The target is a lysozyme from Serratia.

Target sequence: MYQVLSENGFNFIKKSRRCCLSSYVNDEGEWAVGYGYNKNVGPGRTISELTALSLLQSDIMECEQRLNEIIMTPLAQYQFDAVLSLFYDVGPGVFGKRSGVEIWKSGNTSPMLTLINDAKLDDVSEYFSYWGVNSSKERLRLREEEKEIFLYGVYPL

Starting binder sequence: MSEEKKETLEEWKKEYREKRKKEPGYTPQDFLIYIHEKNDIKPSDASTFIKDIKYVVEEVEKE

This is the structural model for those sequences.
């Protein structure tokens, strides 16, 4: 069954991130705008709030597509939402370059994805915290909130 | 803290220093994942492991 982000999940992703209506250079040296949209943005770009939300929805649809391709075990809605929030920030990973939710830098399947596909969901939650090691206080809190959503289905206000 | 854990953390500090020296862009995340794969860290140990890696990284970066 194809899973999609819930309204609660969308609101969580939106409230947890800053929105910039003027283009800026992100940490990777790329031009970005809105909630982090970075496809052909360039300098001097200004968008409306409505456009920022549309771009966010577009990015989320891509995340949904990839997660549905790699997750073989259906998740509860709140579990899917939590994983998508992490995937939105971290991505699938790139062999030899960076670790992500699908693969680690080594090329191995991530433990999170392996545990999900083995239906060992009780063991998954600590792997949200793996992405907090490099992170600002805001990013660390986000990982902890995602862990709470995954464990209990409780979305922070 | 046990003597065995103290020895492990000192060994990890040494490894982290070496990685940072060889690769200026090497991150704490890279190190966490490297040690995880090397030592086959289990889910039940993950919380303590993350804290230990944070400690190691912080101590080395103070130098």
């Amino acid at each position: 069954m194809y899973q999609v982000l819930s309204e609660n999940g969308f609101n969580f992703i939106k409230k947890s991130r800053r929105c910039c209506l003027s283009s800026y250079v992100n940490d990777e040296g790329e031009w970005a705008v809105g909630y982090g949209y970075n496809k052909n943005v360039g300098p001097g770009r200004t968008i409306s709030e409505l456009t920022a939300l549309s771009l966010l929805q577009s990015d989320i649809m891509e995340c949904e597509q990839r997660l549905n391709e790699i997750i073989m075990t259906p998740l509860a809605q709140y579990q899917f939402d939590a994983v998508l929030s992490l995937f939105y920030d971290v991505g699938p990973g790139v062999f030899g370059k960076r670790s992500g939710v699908e693969i680690w830098k080594s090329g191995n399947t991530s433990p999170m994805l392996t545990l999900i596909n083995d239906a060992k969901l009780d063991d998954v939650s600590e792997y949200f915290s793996y992405w907090g090691v490099n992170s600002s206080k805001e990013r660390l809190r986000l990982r902890e909130e995602e862990k709470e959503i995954f464990l209990y289905g409780v979305y922070p206000l | 803290m046990s003597e065995e854990k103290k020895e492990t953390l000192e060994e990890w500090k040494k490894e982290y220093r070496e990685k940072r020296k060889k690769e200026p862009g090497y991150t704490p995340q890279d190190f966490l994942i490297y040690i995880h794969e090397k030592n086959d860290i289990k889910p039940s140990d993950a919380s303590t492991f993350i804290k230990d890696i944070k400690y190691v990284v912080e101590e080395v970066e103070k130098e």

Every structure and outcome here is computed, and none rests on a measured affinity.

## Step 1: P43L and I50L

Both swaps fall in the binder's third helix, where P43 rests on target D123 and Y127, and I50 on target S129 and Y130. The pair is predicted to be strongly deleterious, so the starting design remains the running best. No reliable complex emerges, and either swap could be responsible.

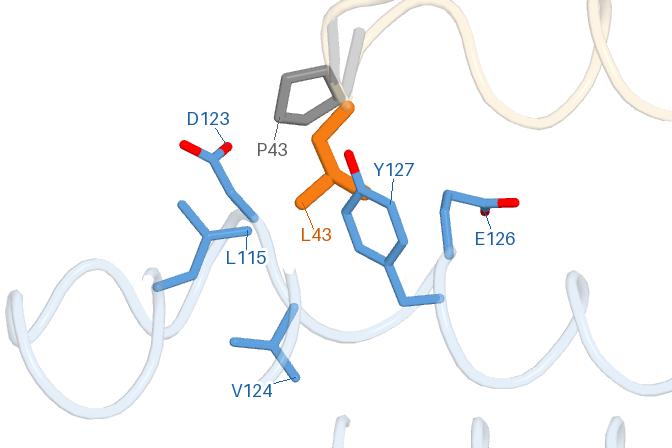
P43L overlaid on the earlier pose near target L115, D123 and Y127, with the old side chain gray, the new one orange and target residues blue. Dashes in these pictures mark polar contacts in a single prediction; only those that persist from model to model count as bonds in the text.

## Step 2: P28F and I41T

Binder P28, in the second helix, grazes target V133 and N134, while I41, in the following loop, grazes target Y127 and Y130. This variant scores far below the running best and cannot be placed with any certainty. Such light contacts explain little, though both residues might help shape the binder itself.

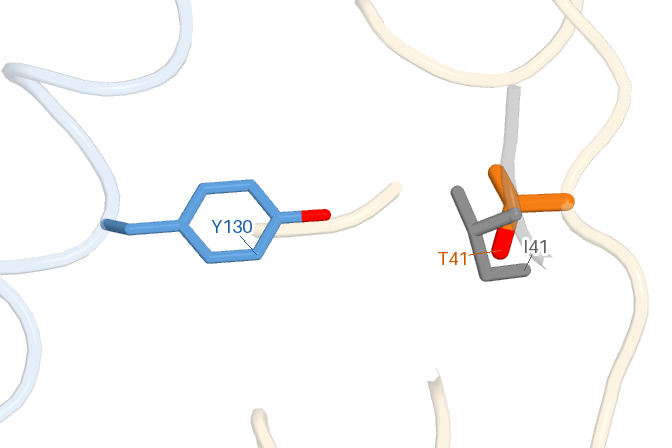
I41T overlaid on the earlier pose beside target Y130.

## Step 3: Q29M and I41W

Binder Q29 lies against target W131 and hydrogen bonds to the backbone of target Y130, while its own backbone bonds to target N134. Its swap comes with another at the peripheral I41. The modelled interaction gets much weaker, with no dependable pose. Methionine lacks glutamine's hydrogen-bonding amide, but the bulky tryptophan may matter too.

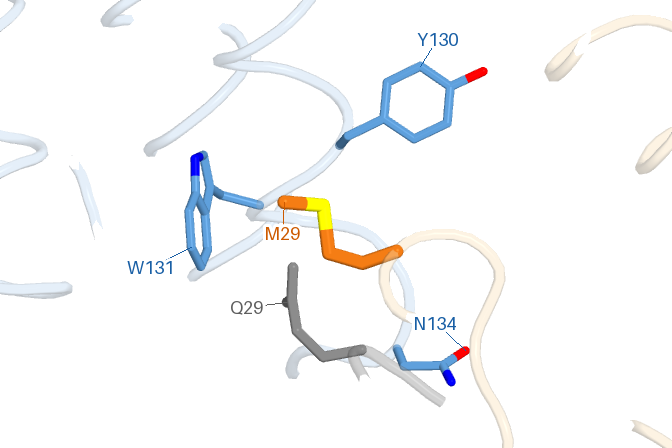
Q29M with target Y130, W131 and N134.

## Step 4: D30N and I41F

In the second helix, binder D30 forms a salt bridge with target K105; I41 again has only its glancing contacts to lose. The swaps are expected to reduce affinity sharply, and the docking becomes uncertain. Asparagine removes the charge that pairs with the lysine, a plausible cost that cannot be separated from the loop swap.

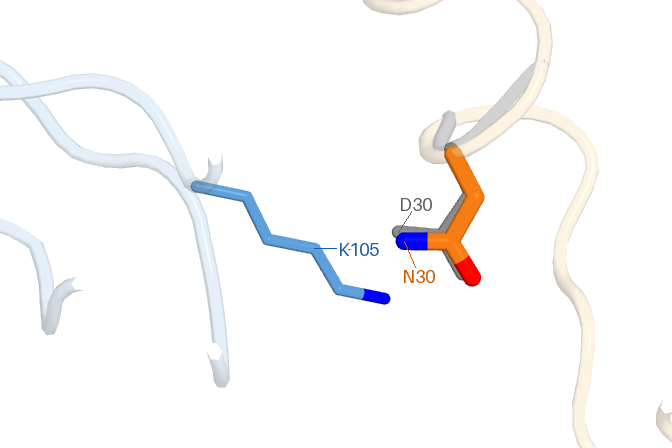
D30N overlaid on the earlier pose beside target K105.

## Step 5: L32P and H36E

Binder L32 leans on target Y130. A turn further along, H36 sits among target W104, Y127 and Y130 and hydrogen bonds to Y130. The variant comes out far behind in the prediction, without a credible placement. Proline probably disrupts the helix, and glutamate would bring a negative charge into an aromatic cluster.

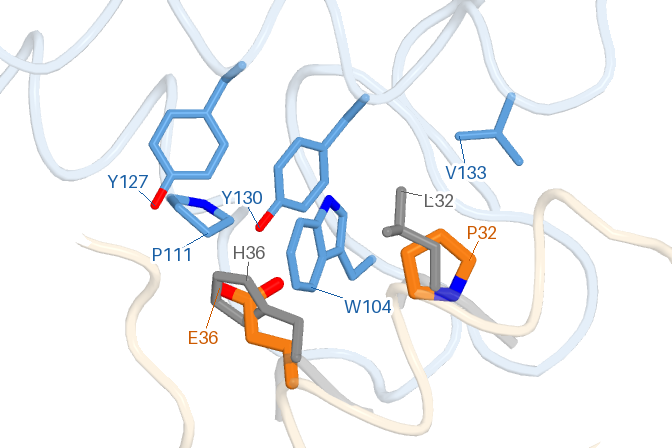
H36E and L32P overlaid on the earlier pose near target W104, Y127 and Y130.

## Step 6: P28S and I41L

Serine replaces binder P28 beside target V133 and N134, and leucine replaces I41 at the fringe of target Y127 and Y130. The prediction puts this pair far below the running best and finds no settled binding mode. The sparse original contacts do not account for so large a drop.

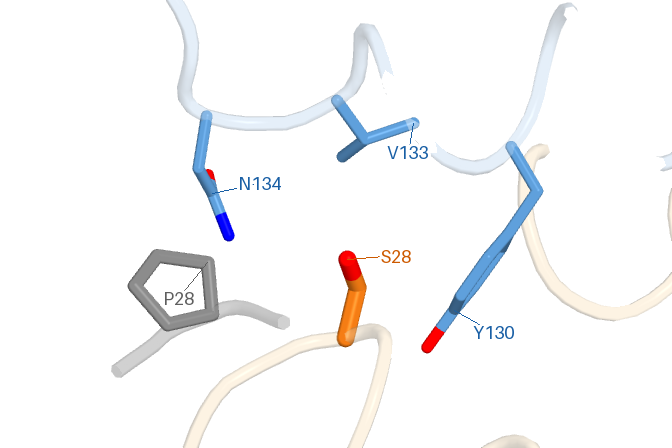
P28S with target Y130, V133 and N134.

## Step 7: L32M and E37D

Binder L32 contacts target Y130, and E37 lies along target W104 while hydrogen bonding to target S106 and N108. Together the swaps are predicted to be highly deleterious, leaving the complex poorly defined. Both keep their chemical class, so side-chain shape or reach may matter at one or both positions.

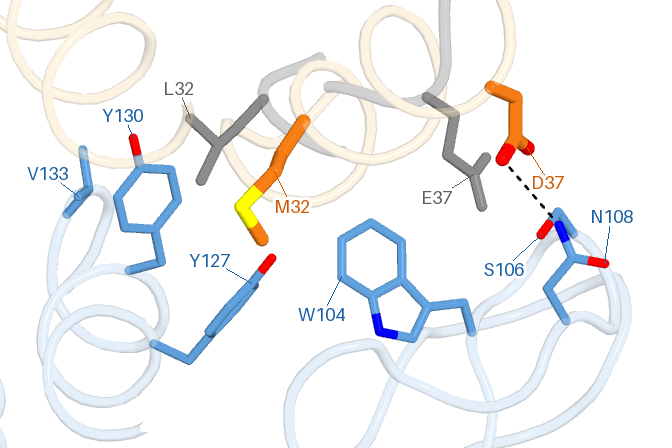
E37D and L32M with target W104, S106, N108 and Y130.

## Step 8: S47H and I50L

In the third helix, binder S47 only brushes target E126, and I50 lies on target S129 and Y130. The pair comes out ahead in the prediction and becomes the running best.

H47 now lies against target E126 and hydrogen bonds to it, while L50 keeps only S129. Binder Q29 gains target V133, and binder P43 trades target Y127 for L115. The longer side chain at 47 plausibly helps, though neither swap is tested alone. Leucine can evidently be accommodated at 50, which casts suspicion on P43L in step 1.

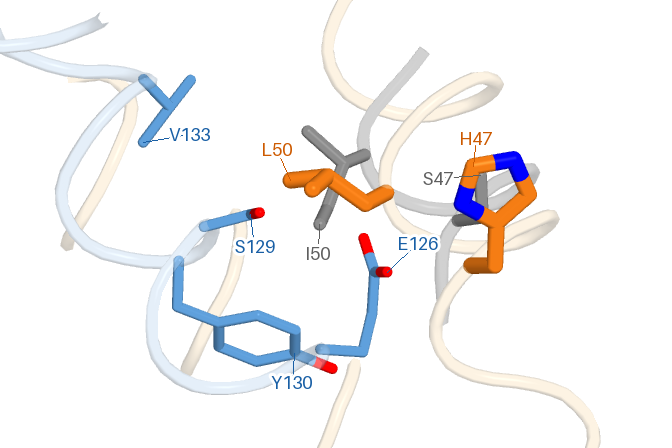
I50L and S47H with target E126, S129 and Y130.

## Step 9: H36Y

This swap enlarges the ring of binder H36, which nestles among target W104, Y127 and Y130 and hydrogen bonds to Y130. The modelled interaction becomes far weaker, and no trustworthy pose remains. The site seems to need histidine's compact size or its ring nitrogens, since aromatic character alone is not enough.

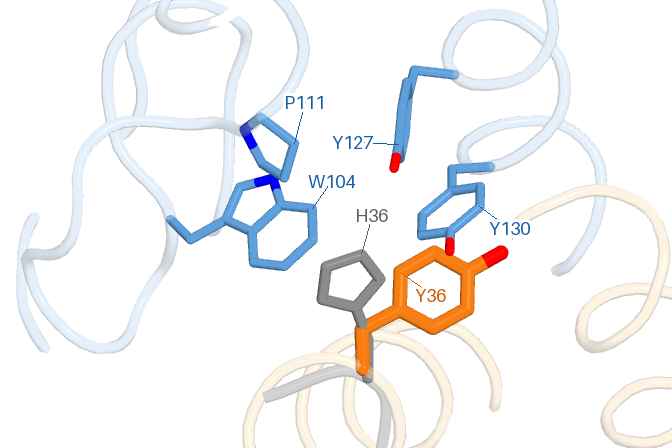
H36Y overlaid on the earlier pose near target W104, P111, Y127 and Y130.

## Step 10: Q29L and K54Y

Binder Q29 now touches target W131 and V133 and retains its bonds to target Y130 and N134. Binder K54, in the third helix, just skims target V133 and L140. The variant scores well below the running best, and its position is unresolved. Like methionine, leucine cannot make the side-chain hydrogen bond, although a second swap again confounds the comparison.

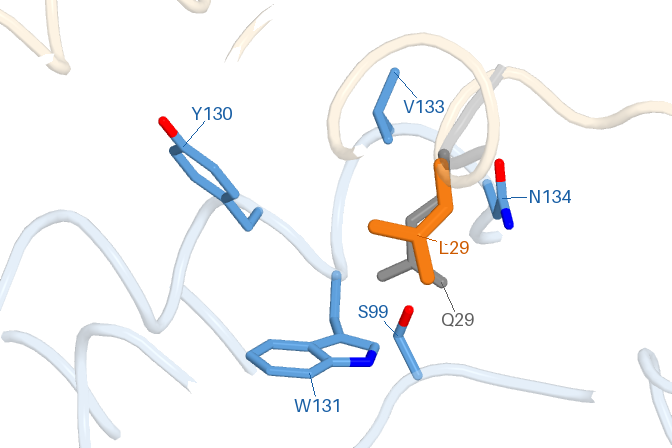
Q29L overlaid on the earlier pose near target Y130, W131, V133 and N134.

## Step 11: E37D and K54E

Aspartate shortens binder E37, the partner of target W104, S106 and N108, and glutamate reverses the charge of K54 near target V133 and L140. The pair is expected to reduce affinity and is set aside.

D37 keeps the same contacts, and E54 still brushes target V133. Binder P28 gains target N134 and H36 gains target P111, but binder Q29 loses its contact with V133 and its backbone bond to N134. That loosening may explain the decline, though which swap causes it is unclear.

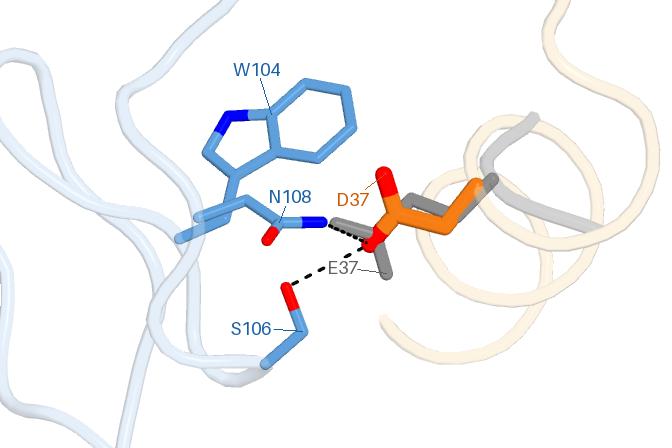
E37D with target W104, S106 and N108.

## Step 12: D30M and L50K

Binder D30 pairs with target K105, and L50 rests on target S129. This variant falls far behind in the prediction, with no convincing arrangement of the two chains. Removing the salt bridge and putting a charge at a packing position could each contribute.

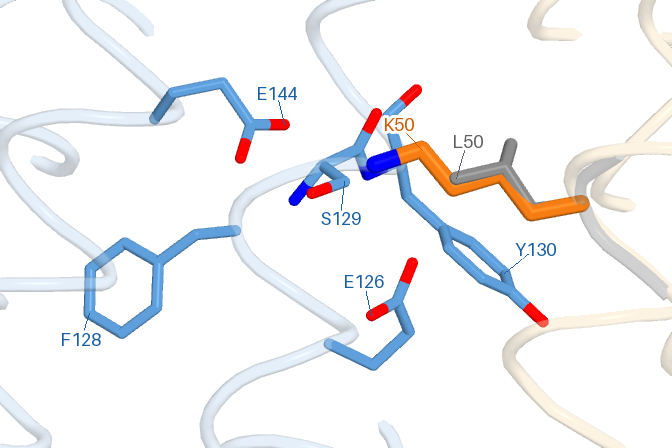
L50K overlaid on the earlier pose near target E126, S129 and Y130.

## Step 13: F49L and L50M

These neighbours in the binder's third helix contact target Y130 and S129, respectively. Swapping them is predicted to be neutral, and the running best stands.

L49 nearly loses target Y130, but M50 reaches it while keeping S129. Binder A46 moves from target E126 to Y130, and binder L32 gains target V133. Packing lost in one place is apparently made up in others.

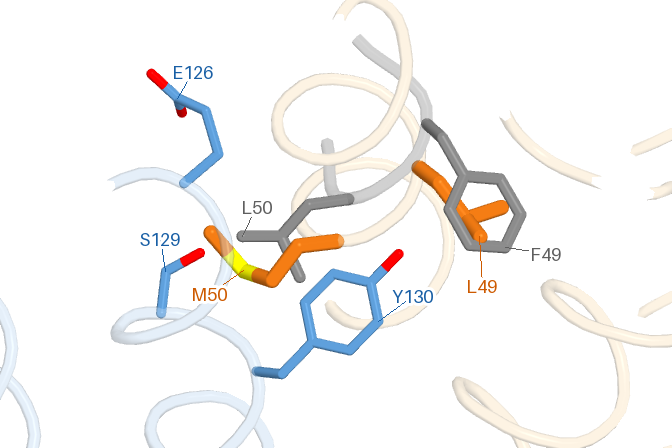
L50M and F49L with target E126, S129 and Y130.

## Step 14: P28Y

Binder P28, in light contact with target V133 and N134, is swapped on its own. Tyrosine is expected to reduce affinity greatly. The binder adopts a different pose, in which Y28 merely grazes target E126. A large ring probably does not fit the original arrangement, in keeping with P28F in step 2.

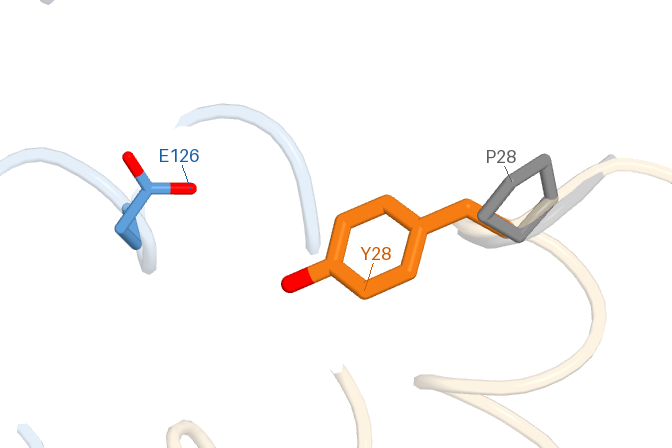
P28Y near target E126, with the old binder laid onto the variant's pose.

## Step 15: D30Y and I41L

The swaps replace binder D30, the partner of target K105, and I41, at the edge of target Y127 and Y130. The result scores far below the running best and yields no reliable structure for the complex. Both positions have fared badly before, but always with a second swap, so the lost salt bridge remains only a suspect.

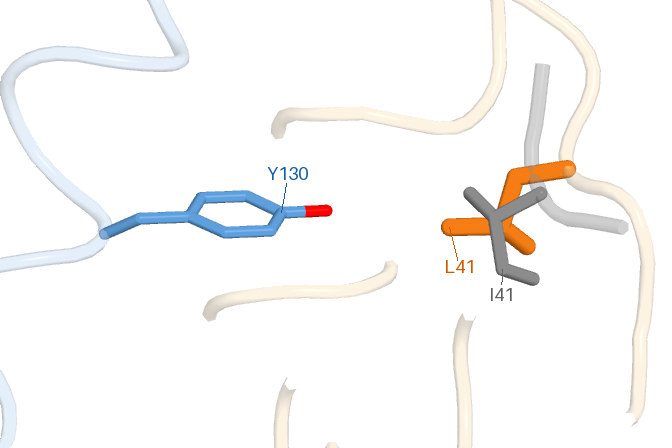
I41L overlaid on the earlier pose beside target Y130.

## Step 16: I33N

Binder I33, in the second helix, rests against target W104. Asparagine here is predicted to be severely deleterious, and the binder has no well-defined position. A small polar amide is probably a poor substitute for hydrophobic surface against the indole ring.

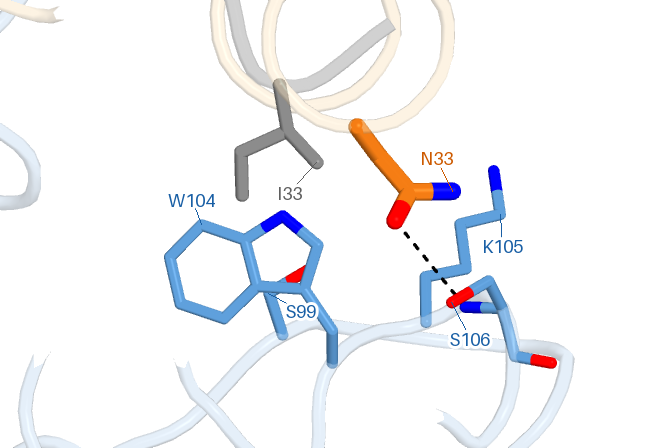
I33N with target S99, W104, K105 and S106.

## Step 17: I33F

The same binder isoleucine, lying on target W104, now becomes phenylalanine. The modelled interaction gets stronger, and this is the new running best.

F33 keeps target W104 and also reaches S99, Y130 and W131, suggesting that it fills an aromatic hollow that isoleucine left partly empty. Binder Q29 exchanges its bonds to target Y130 and N134 for bonds to the backbone of W131 and V133, and binder P28 settles against target N134.

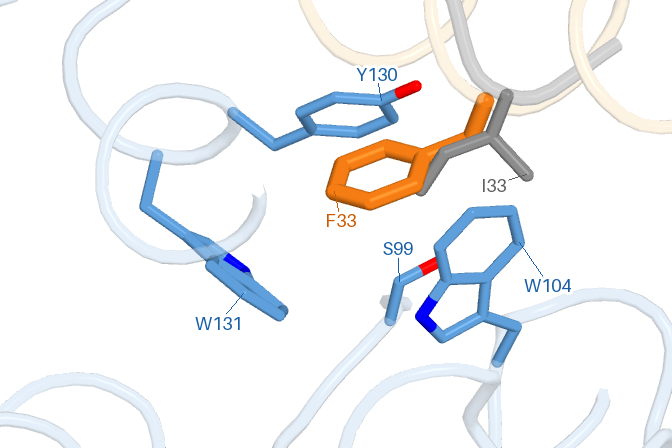
I33F with target S99, W104, Y130 and W131.

## Step 18: H36Y

Tyrosine is tried again, now with F33 nearby. Binder H36 still contacts target W104, Y127 and Y130, with its hydrogen bond to Y130. The swap comes out far behind in the prediction.

The pose shifts, leaving Y36 against target P111 and hydrogen bonded to Y127. Binder P28 picks up target Y130 and V133, but Q29 loses its backbone partners, target W131 and V133. The larger ring seems to push the helix out of place.

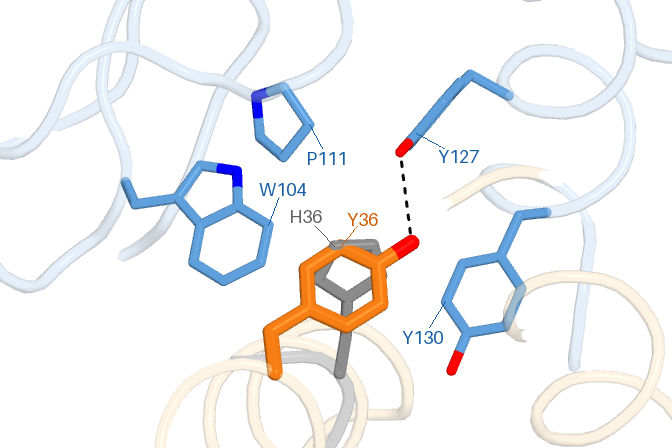
H36Y with target W104, P111, Y127 and Y130.

## Step 19: P28G and H47K

Binder P28 lies against target N134, and H47 both contacts and hydrogen bonds to target E126. The pair is predicted to be beneficial, and both swaps are kept.

The backbone of G28 hydrogen bonds to target N134, while K47 stays against E126 without the hydrogen bond. Binder K54 gains target V133 and binder E61 bonds to N134, although Q29 loses a bond to target S135 and A46 leaves E126. Glycine may permit a closer approach than any side chain, even serine's, and lysine may suit the acidic E126. Their contributions cannot be separated.

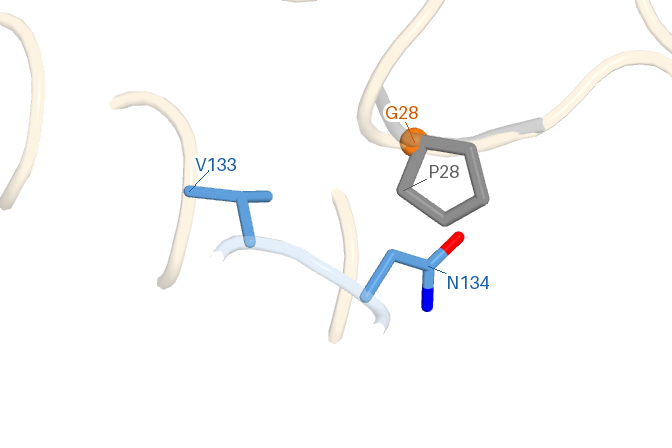
P28G with target V133 and N134.

## What the target wants

The best design overall carries P28G, I33F, H47K and I50L, and scores far above the start with a confidently predicted interface.

Final binder sequence: MSEEKKETLEEWKKEYREKRKKEPGYTGQDFLFYIHEKNDIKPSDAKTFLKDIKYVVEEVEKE

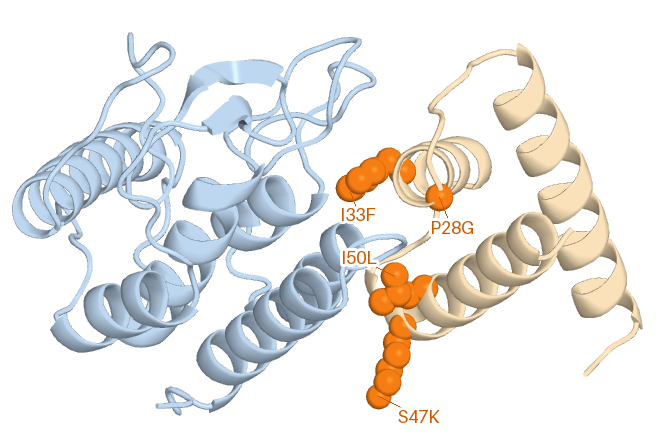
The final complex, with the target pale blue, the binder pale orange and side chains that differ from the start as orange spheres.

The predictions favor a binder that fits closely against target W104, Y127, Y130 and W131. Single swaps give the clearest guidance: a large hydrophobic ring at binder position 33 and histidine at 36. Binder L32, F49 and L50 add hydrophobic cover over target Y130, with some latitude at 49 and 50.

Around this core, the models favor binder Q29 bonding to the target backbone, D30 opposite target K105, E37 reaching target S106 and N108, and a longer polar or basic residue at 47 beside target E126. Glycine at 28 and E61 engage target N134, while binder P43 and K54 supply edge packing. These preferences are less certain, as they rest on paired swaps or modelled contacts.

The predictions argue against bulk at binder position 28, a small polar residue at 33, tyrosine at 36 and, probably, proline in the middle of the second helix. Binder I41 is also best left alone: despite its slight contact with the target, every variant that changes it scores far lower.